Q: One lysine on a target helix meets an aspartate, a serine and hydrophobic side chains of the binder. Which proteins are these?

A: A Bacillaceae acylphosphatase and a nanobody, whose CDR2 loop pairs with a neighboring target strand. Every structure and binding change here comes from computation, not observation.

Q: I'll number both chains sequentially, without antibody conventions.

The target: MVKTKLFVHGHVQGVGFRYYAQTKAIHRNIKGFAKNMDNGSVEIVAEGETRQLEAFIDDMKKGSPLAKVKDIEQTECSEEETFSAFDIRY

The starting nanobody: EVQLVESGGGLVQPGGSLRLSCAASGRTFIIDLMAWFRQAPGQEREFVAGIDWSKIVKLYADSVRGRFTNSRDNSKNTLYLQMNSLRAEDTAVYYCAAAVKLSYQLVKRAELWDYWGQGTLVTVSS

Folding the sequences together gives this model.
Amino acid sequence: MVKTKLFVHGHVQGVGFRYYAQTKAIHRNIKGFAKNMDNGSVEIVAEGETRQLEAFIDDMKKGSPLAKVKDIEQTECSEEETFSAFDIRY
Amino acid sequence: EVQLVESGGGLVQPGGSLRLSCAASGRTFIIDLMAWFRQAPGQEREFVAGIDWSKIVKLYADSVRGRFTNSRDNSKNTLYLQMNSLRAEDTAVYYCAAAVKLSYQLVKRAELWDYWGQGTLVTVSS
């Protein structure tokens, strides 16, 4: 199990992107959350098996039909929180 | 049969800026990930920043996040590192690295990268 944090930049709010992320996470057994940030980006904390996490990140690069993903910054996740589902946080 | 050549190192004062370049040549079309590592005297080589072929996924070590920006020009097979707000602890030899296939979760493992440059020295000193 590996945990990572992503900041997804572009036209990614108000376009169904967090629901898209949740749907892909469920299919790939990824836990964590997606949250809109004040700067217009979406924060994603994702925890799962390495191969599934890679595929999930590839899903995020595509984005939902109306989203335009310009940049994904991946950084270390220092959160100690463990997750039982993939939530949409507000 | 991929060759990497770094340039742009030098002496700079704390708070200053420097831009590194890494030119890739040879069979560069097989490369998926490129990265910068650095090695200070007496320390192990550490990951600094990485970028994928699409230029969408960018990875940064916590110590440089917000100060360094990597970028990639796929038409020139060139990787760049813009270093701002430099500190004495950024002093190191900076290495360009490339991988044919490597998980984003394994980028910090220097031994997993396929190709390496010879390095360029960055010294941050008053």

Each variant is compared with the parent, the best design so far. What does p.Asp32Lys do?

A: It is predicted to boost binding and joins the parent. Neither residue at this CDR1 position touches the target steadily, so contacts don't explain the gain.

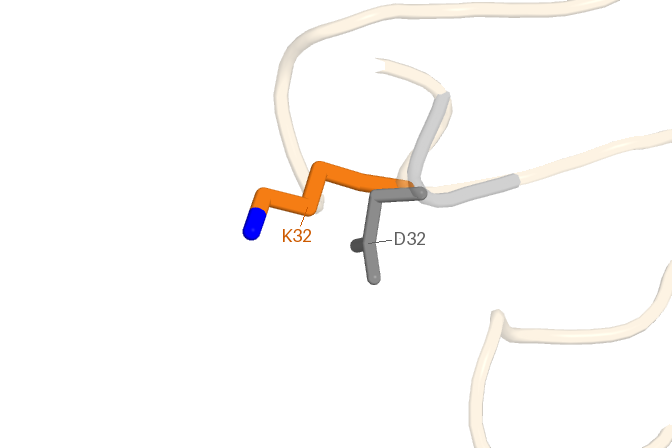
Close-up of p.Asp32Lys, with the old side chain gray and the new orange; target residues, blue in other close-ups, are too distant to appear. In every panel, a dashed line is a polar contact in that particular model; some don't hold up in repeat predictions, and the text doesn't count them.

Q: And p.Gln105Phe, in CDR3?

A: The calculation favors it, so it is kept. Glutamine lies against target Val2, Thr50 and Leu53 and hydrogen-bonds to Glu54 and Gln74. Phenylalanine gives up those bonds but extends its packing to Thr4, Glu54 and Ile57 of the target. The ring probably suits this largely nonpolar patch between helix and sheet.

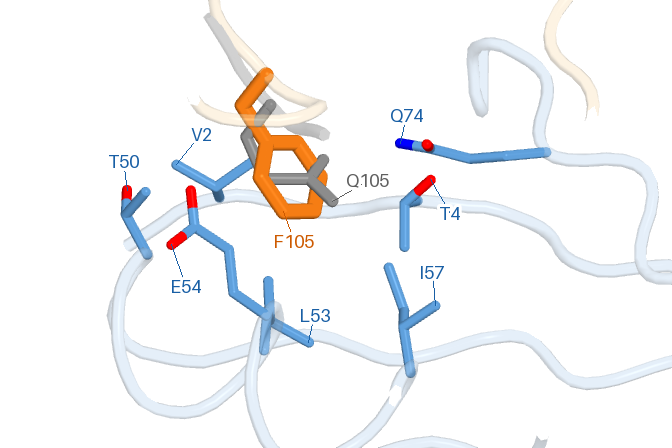
The p.Gln105Phe change beside target Val2, Thr4, Leu53 and Ile57.

Q: What about p.Val100Arg?

A: Predicted binding is essentially unchanged, and the parent stands. Neither side chain at this CDR3 position engages the target consistently.

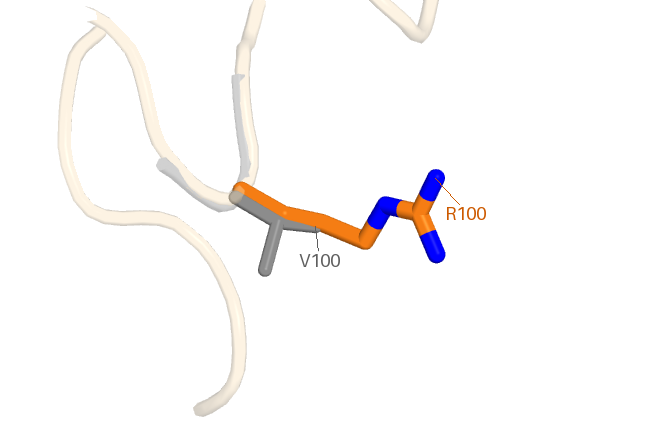
The p.Val100Arg change, with no target residue near enough to draw.

Q: How does p.Lys108Glu fare?

A: It is predicted to diminish binding and is dropped. In CDR3, Lys108 forms a salt bridge with Glu76 in a target loop. Glutamate loses that link and may be repelled, although binder Asp62 gains a hydrogen bond to target Thr75.

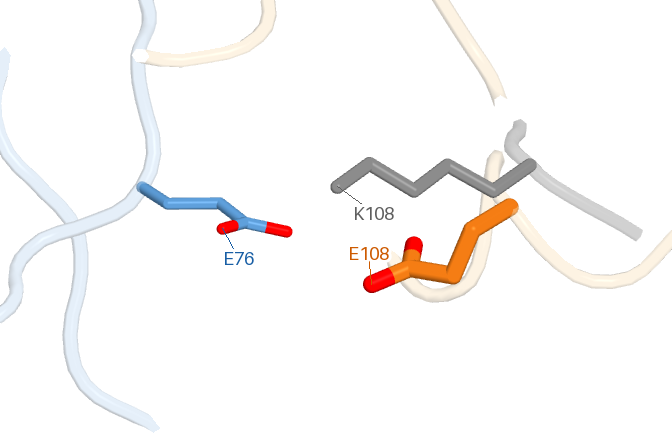
The p.Lys108Glu change near target Glu76.

Q: What follows from p.Val57Ile, in CDR2?

A: The calculation disfavors it, so the parent keeps valine. Both side chains rest against target Ile57 and Lys61, and isoleucine also reaches Ile72. That extra contact leaves the setback unexplained.

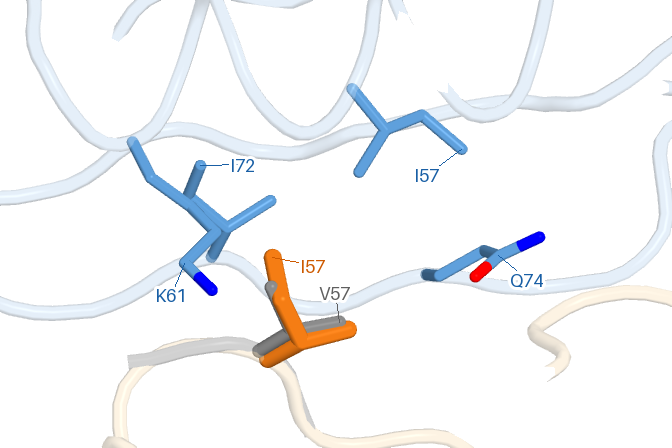
The p.Val57Ile change with target Ile57, Lys61 and Ile72.

Q: And p.Ser54Asp + p.Val57Ile + p.Lys108Glu?

A: This variant is predicted to diminish binding sharply and is discarded. In CDR2, Ser54 only grazes target Lys61, the helix lysine, whereas aspartate forms a salt bridge with it. Isoleucine again reaches target Ile72. However, binder positions 108 and 58 lose their bridges to Glu76 and Asp71, respectively. Two of these changes are disfavored alone, so the aspartate's own effect is unclear.

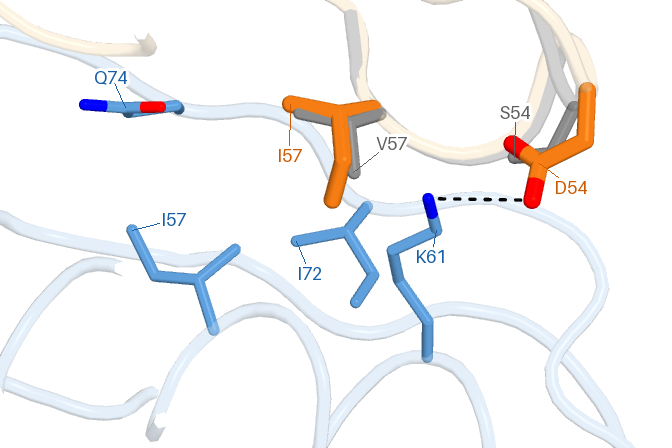
The p.Val57Ile and p.Ser54Asp changes near target Ile57, Lys61 and Ile72.

Q: What does p.Ser103Thr do in CDR3?

A: It is disfavored by the calculation, and serine stays. Both residues hydrogen-bond to Glu54 on the target helix. Other hydrogen bonds appear, while binder Ile56 loses contact with target Lys61. The added methyl may fit awkwardly, but the contacts give no clear cause.

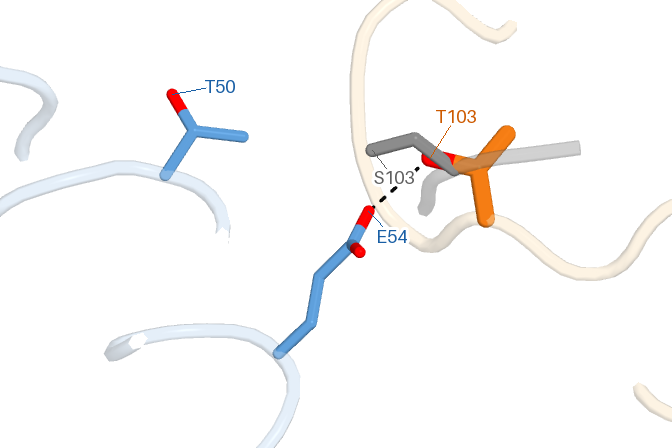
The p.Ser103Thr change beside target Thr50 and Glu54.

Q: And p.Lys58Leu, in CDR2?

A: The calculation strongly disfavors it, leaving the parent as it is. Leucine preserves the backbone hydrogen bonds to target Ile72 and Gln74 and still touches Asp71, but cannot form lysine's salt bridge with it. A nonpolar side chain plausibly makes a poor neighbor for that acid.

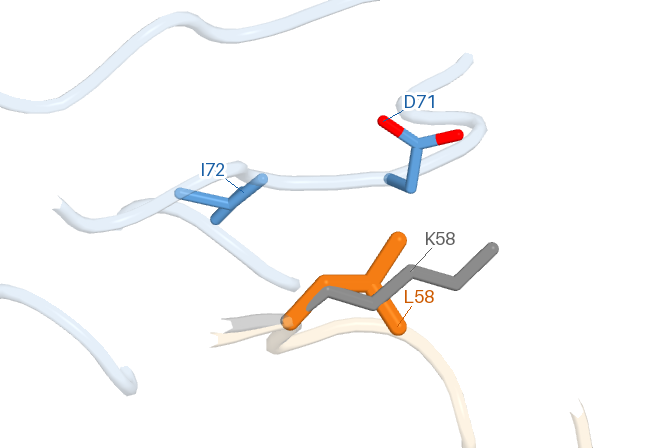
The p.Lys58Leu change with target Asp71 and Ile72.

Q: What about p.Ser54Asp + p.Lys55Gly + p.Val57Ile?

A: Together they are predicted to boost binding, and all enter the parent. Asp54 pairs with target Lys61, binder Ile57 reaches target Ile72, and position 55 has no lasting contact before or after. Glycine might ease the CDR2 turn, but no change can be credited separately. Binder Lys58 loses its bridge to Asp71, so that bond alone may not explain leucine's result.

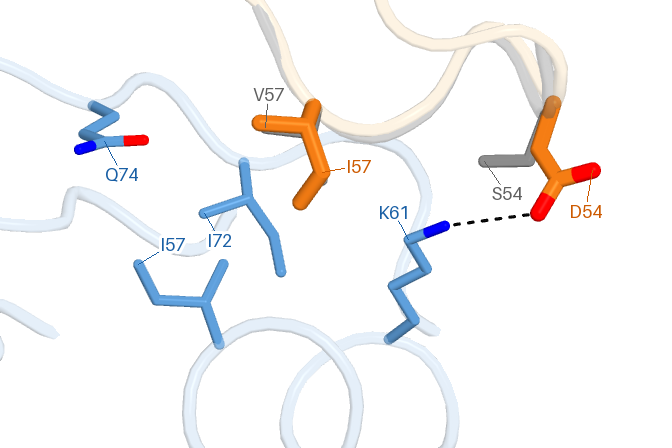
The p.Val57Ile and p.Ser54Asp changes beside target Ile57, Lys61 and Ile72.

Q: How does p.Asp54Phe + p.Ile57Val + p.Phe105Ile compare?

A: It is predicted to diminish binding greatly and is set aside. Phe54 loses the bridge to target Lys61. Val57 and Ile105 both let go of target Ile57, and Ile105 also leaves Glu54 while picking up Thr50. Binder Ser103 loses its bond to Glu54, although Lys32 gains a bridge there. Several losses may share the cost.

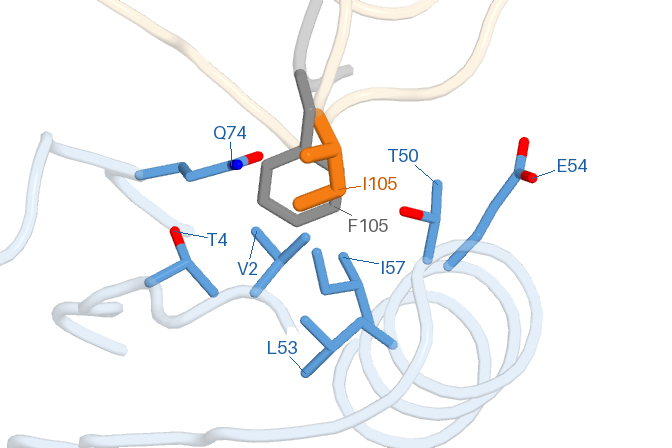
The p.Phe105Ile change among target Val2, Thr4, Thr50, Leu53 and Ile57.

Q: And p.Ser103Val?

A: It is heavily disfavored by the calculation, so serine remains. Valine has no hydroxyl to bond with target Glu54, and neighboring binder Tyr104 loses its hydrogen bond to target Asp58. Taken with threonine's milder setback, this suggests that the hydroxyl helps and branching hurts.

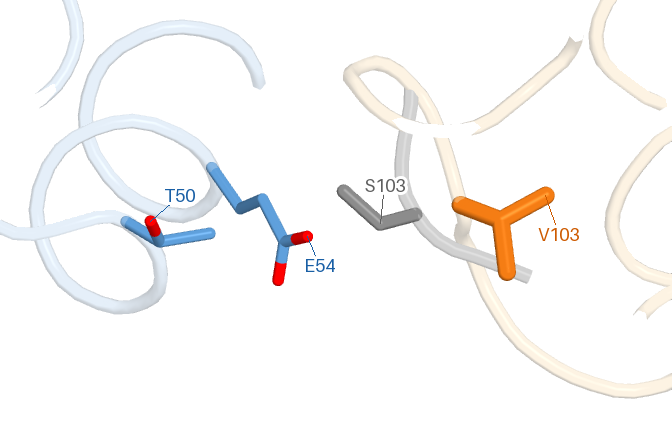
The p.Ser103Val change near target Thr50 and Glu54.

Q: What happens with p.Asp52Asn + p.Asp54Asn + p.Tyr104Ile?

A: The combination is predicted to diminish binding markedly and is not kept. Replacing the CDR2 aspartates with neutral amides removes their salt bridges to target Lys61. In CDR3, tyrosine lies against target Glu54 and Ile57 and hydrogen-bonds to Asp58, whereas isoleucine merely brushes the helix. Lost charge and lost packing could both matter.

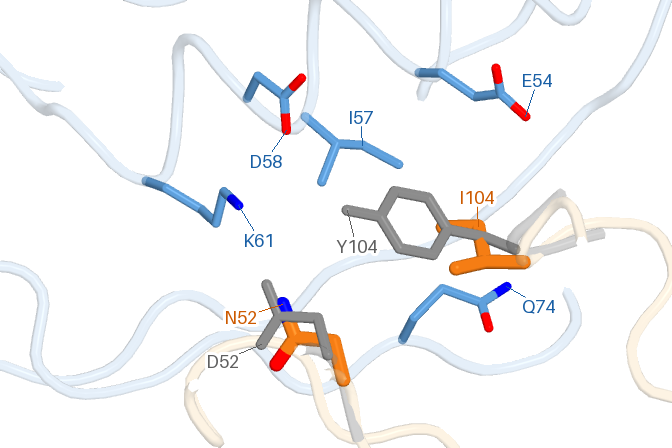
The p.Tyr104Ile and p.Asp52Asn changes with target Glu54, Ile57, Asp58 and Lys61.

Q: What about p.Ile57Val alone?

A: The calculation is about neutral, and the parent keeps isoleucine. Valine still meets target Ile57 and Lys61 but falls short of Ile72. That reach seems dispensable, which suggests that the parent's last gain owes more to Asp54, Gly55 or both.

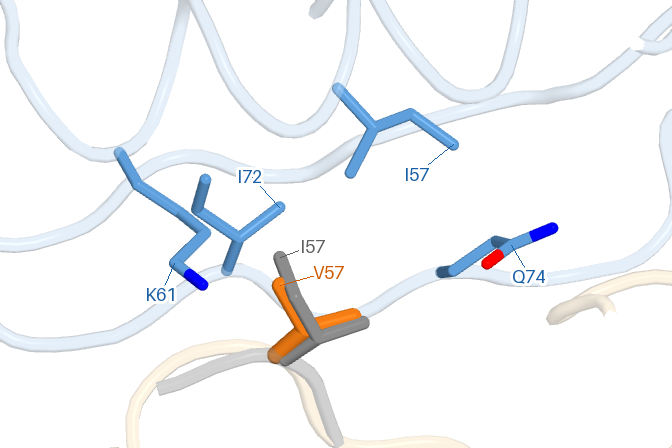
The p.Ile57Val change beside target Ile57, Lys61 and Ile72.

Q: And p.Asp54Asn + p.Ile56Thr + p.Ile57Val?

A: This set is disfavored by the calculation and dropped. Asn54 gives up the bridge to target Lys61. Thr56 keeps the backbone bond to target Ile72 but sheds isoleucine's packing against Asp71 and Ile72, while Val57 touches only Lys61. Since valine alone is neutral, the other changes are likelier causes.

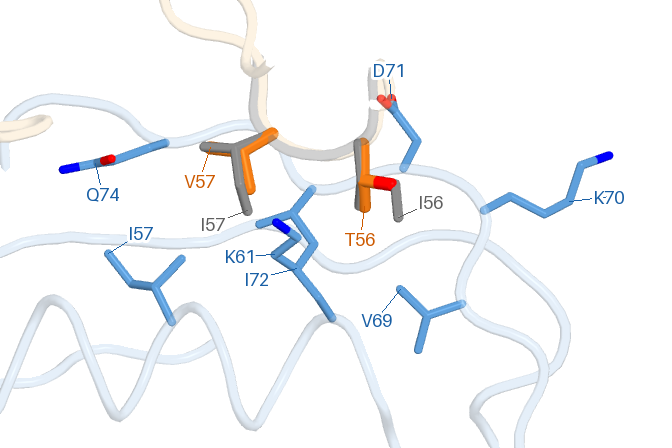
The p.Ile56Thr and p.Ile57Val changes near target Lys61, Asp71 and Ile72.

Q: What does p.Phe105Gln do?

A: It is predicted to diminish binding substantially, so phenylalanine stays. Glutamine touches target Val2 and regains the hydrogen bond to Gln74, but loses the ring's contacts with Thr4, Leu53, Glu54 and Ile57. Covering this patch again appears worth more than the polar bond.

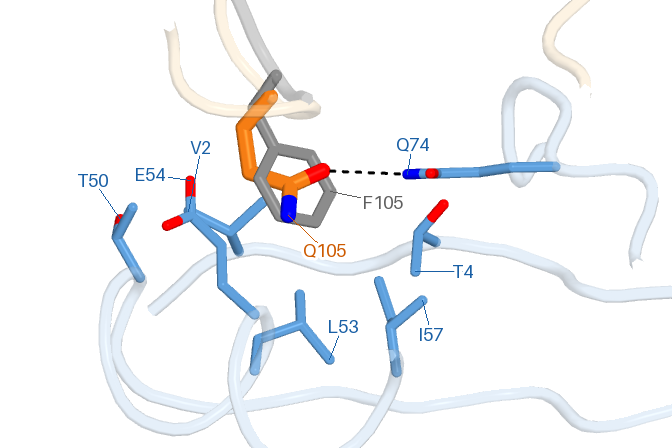
The p.Phe105Gln change with target Val2, Leu53, Ile57 and Gln74.

Q: And p.Ile56Ser + p.Lys58Gln + p.Ser103Lys?

A: The calculation strongly disfavors this variant, and it is discarded. In the parent, Ile56 and Lys58 pair with the target strand and Ser103 bonds to target Glu54. The altered nanobody cannot be placed reliably, so its contacts and each change's share are unknown.

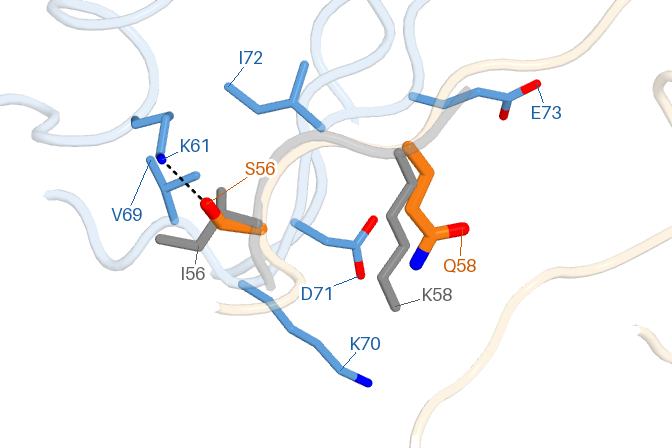
The p.Ile56Ser and p.Lys58Gln changes near target Lys61, Asp71 and Ile72.

Q: Which design is best overall?

A: The one carrying p.Asp32Lys + p.Ser54Asp + p.Lys55Gly + p.Val57Ile + p.Gln105Phe. It is strongly favored over the start by the calculation, with a confidently modelled interface.

Its sequence: EVQLVESGGGLVQPGGSLRLSCAASGRTFIIKLMAWFRQAPGQEREFVAGIDWDGIIKLYADSVRGRFTNSRDNSKNTLYLQMNSLRAEDTAVYYCAAAVKLSYFLVKRAELWDYWGQGTLVTVSS

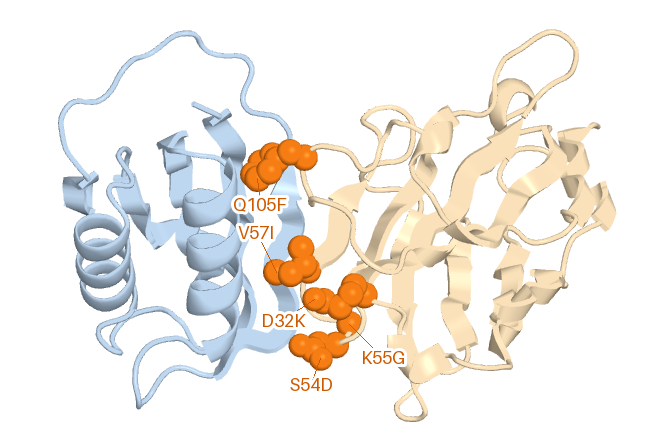
The final complex, with the target pale blue, the binder pale orange and side chains differing from the start as orange spheres.

Q: What does this target want from a binder?

A: The predictions favor an aromatic ring at binder position 105, covering target Val2, Thr4, Leu53 and Ile57, and a small hydroxyl side chain at 103, facing Glu54. They favor lysine at 108 opposite target Glu76, and at 58 beside Asp71, where the backbones pair along the strand. Binder aspartates at 52 and 54 around target Lys61, isoleucine at 56 and tyrosine at 104 also look useful, though that evidence comes from combined changes. Binder position 57 takes valine or isoleucine in the final setting, and Lys32 is favored for unclear reasons.

The changes to avoid, by these predictions, are glutamine at 105, branched side chains at 103, leucine at 58, glutamate at 108 and combinations that strip the negative charge around target Lys61.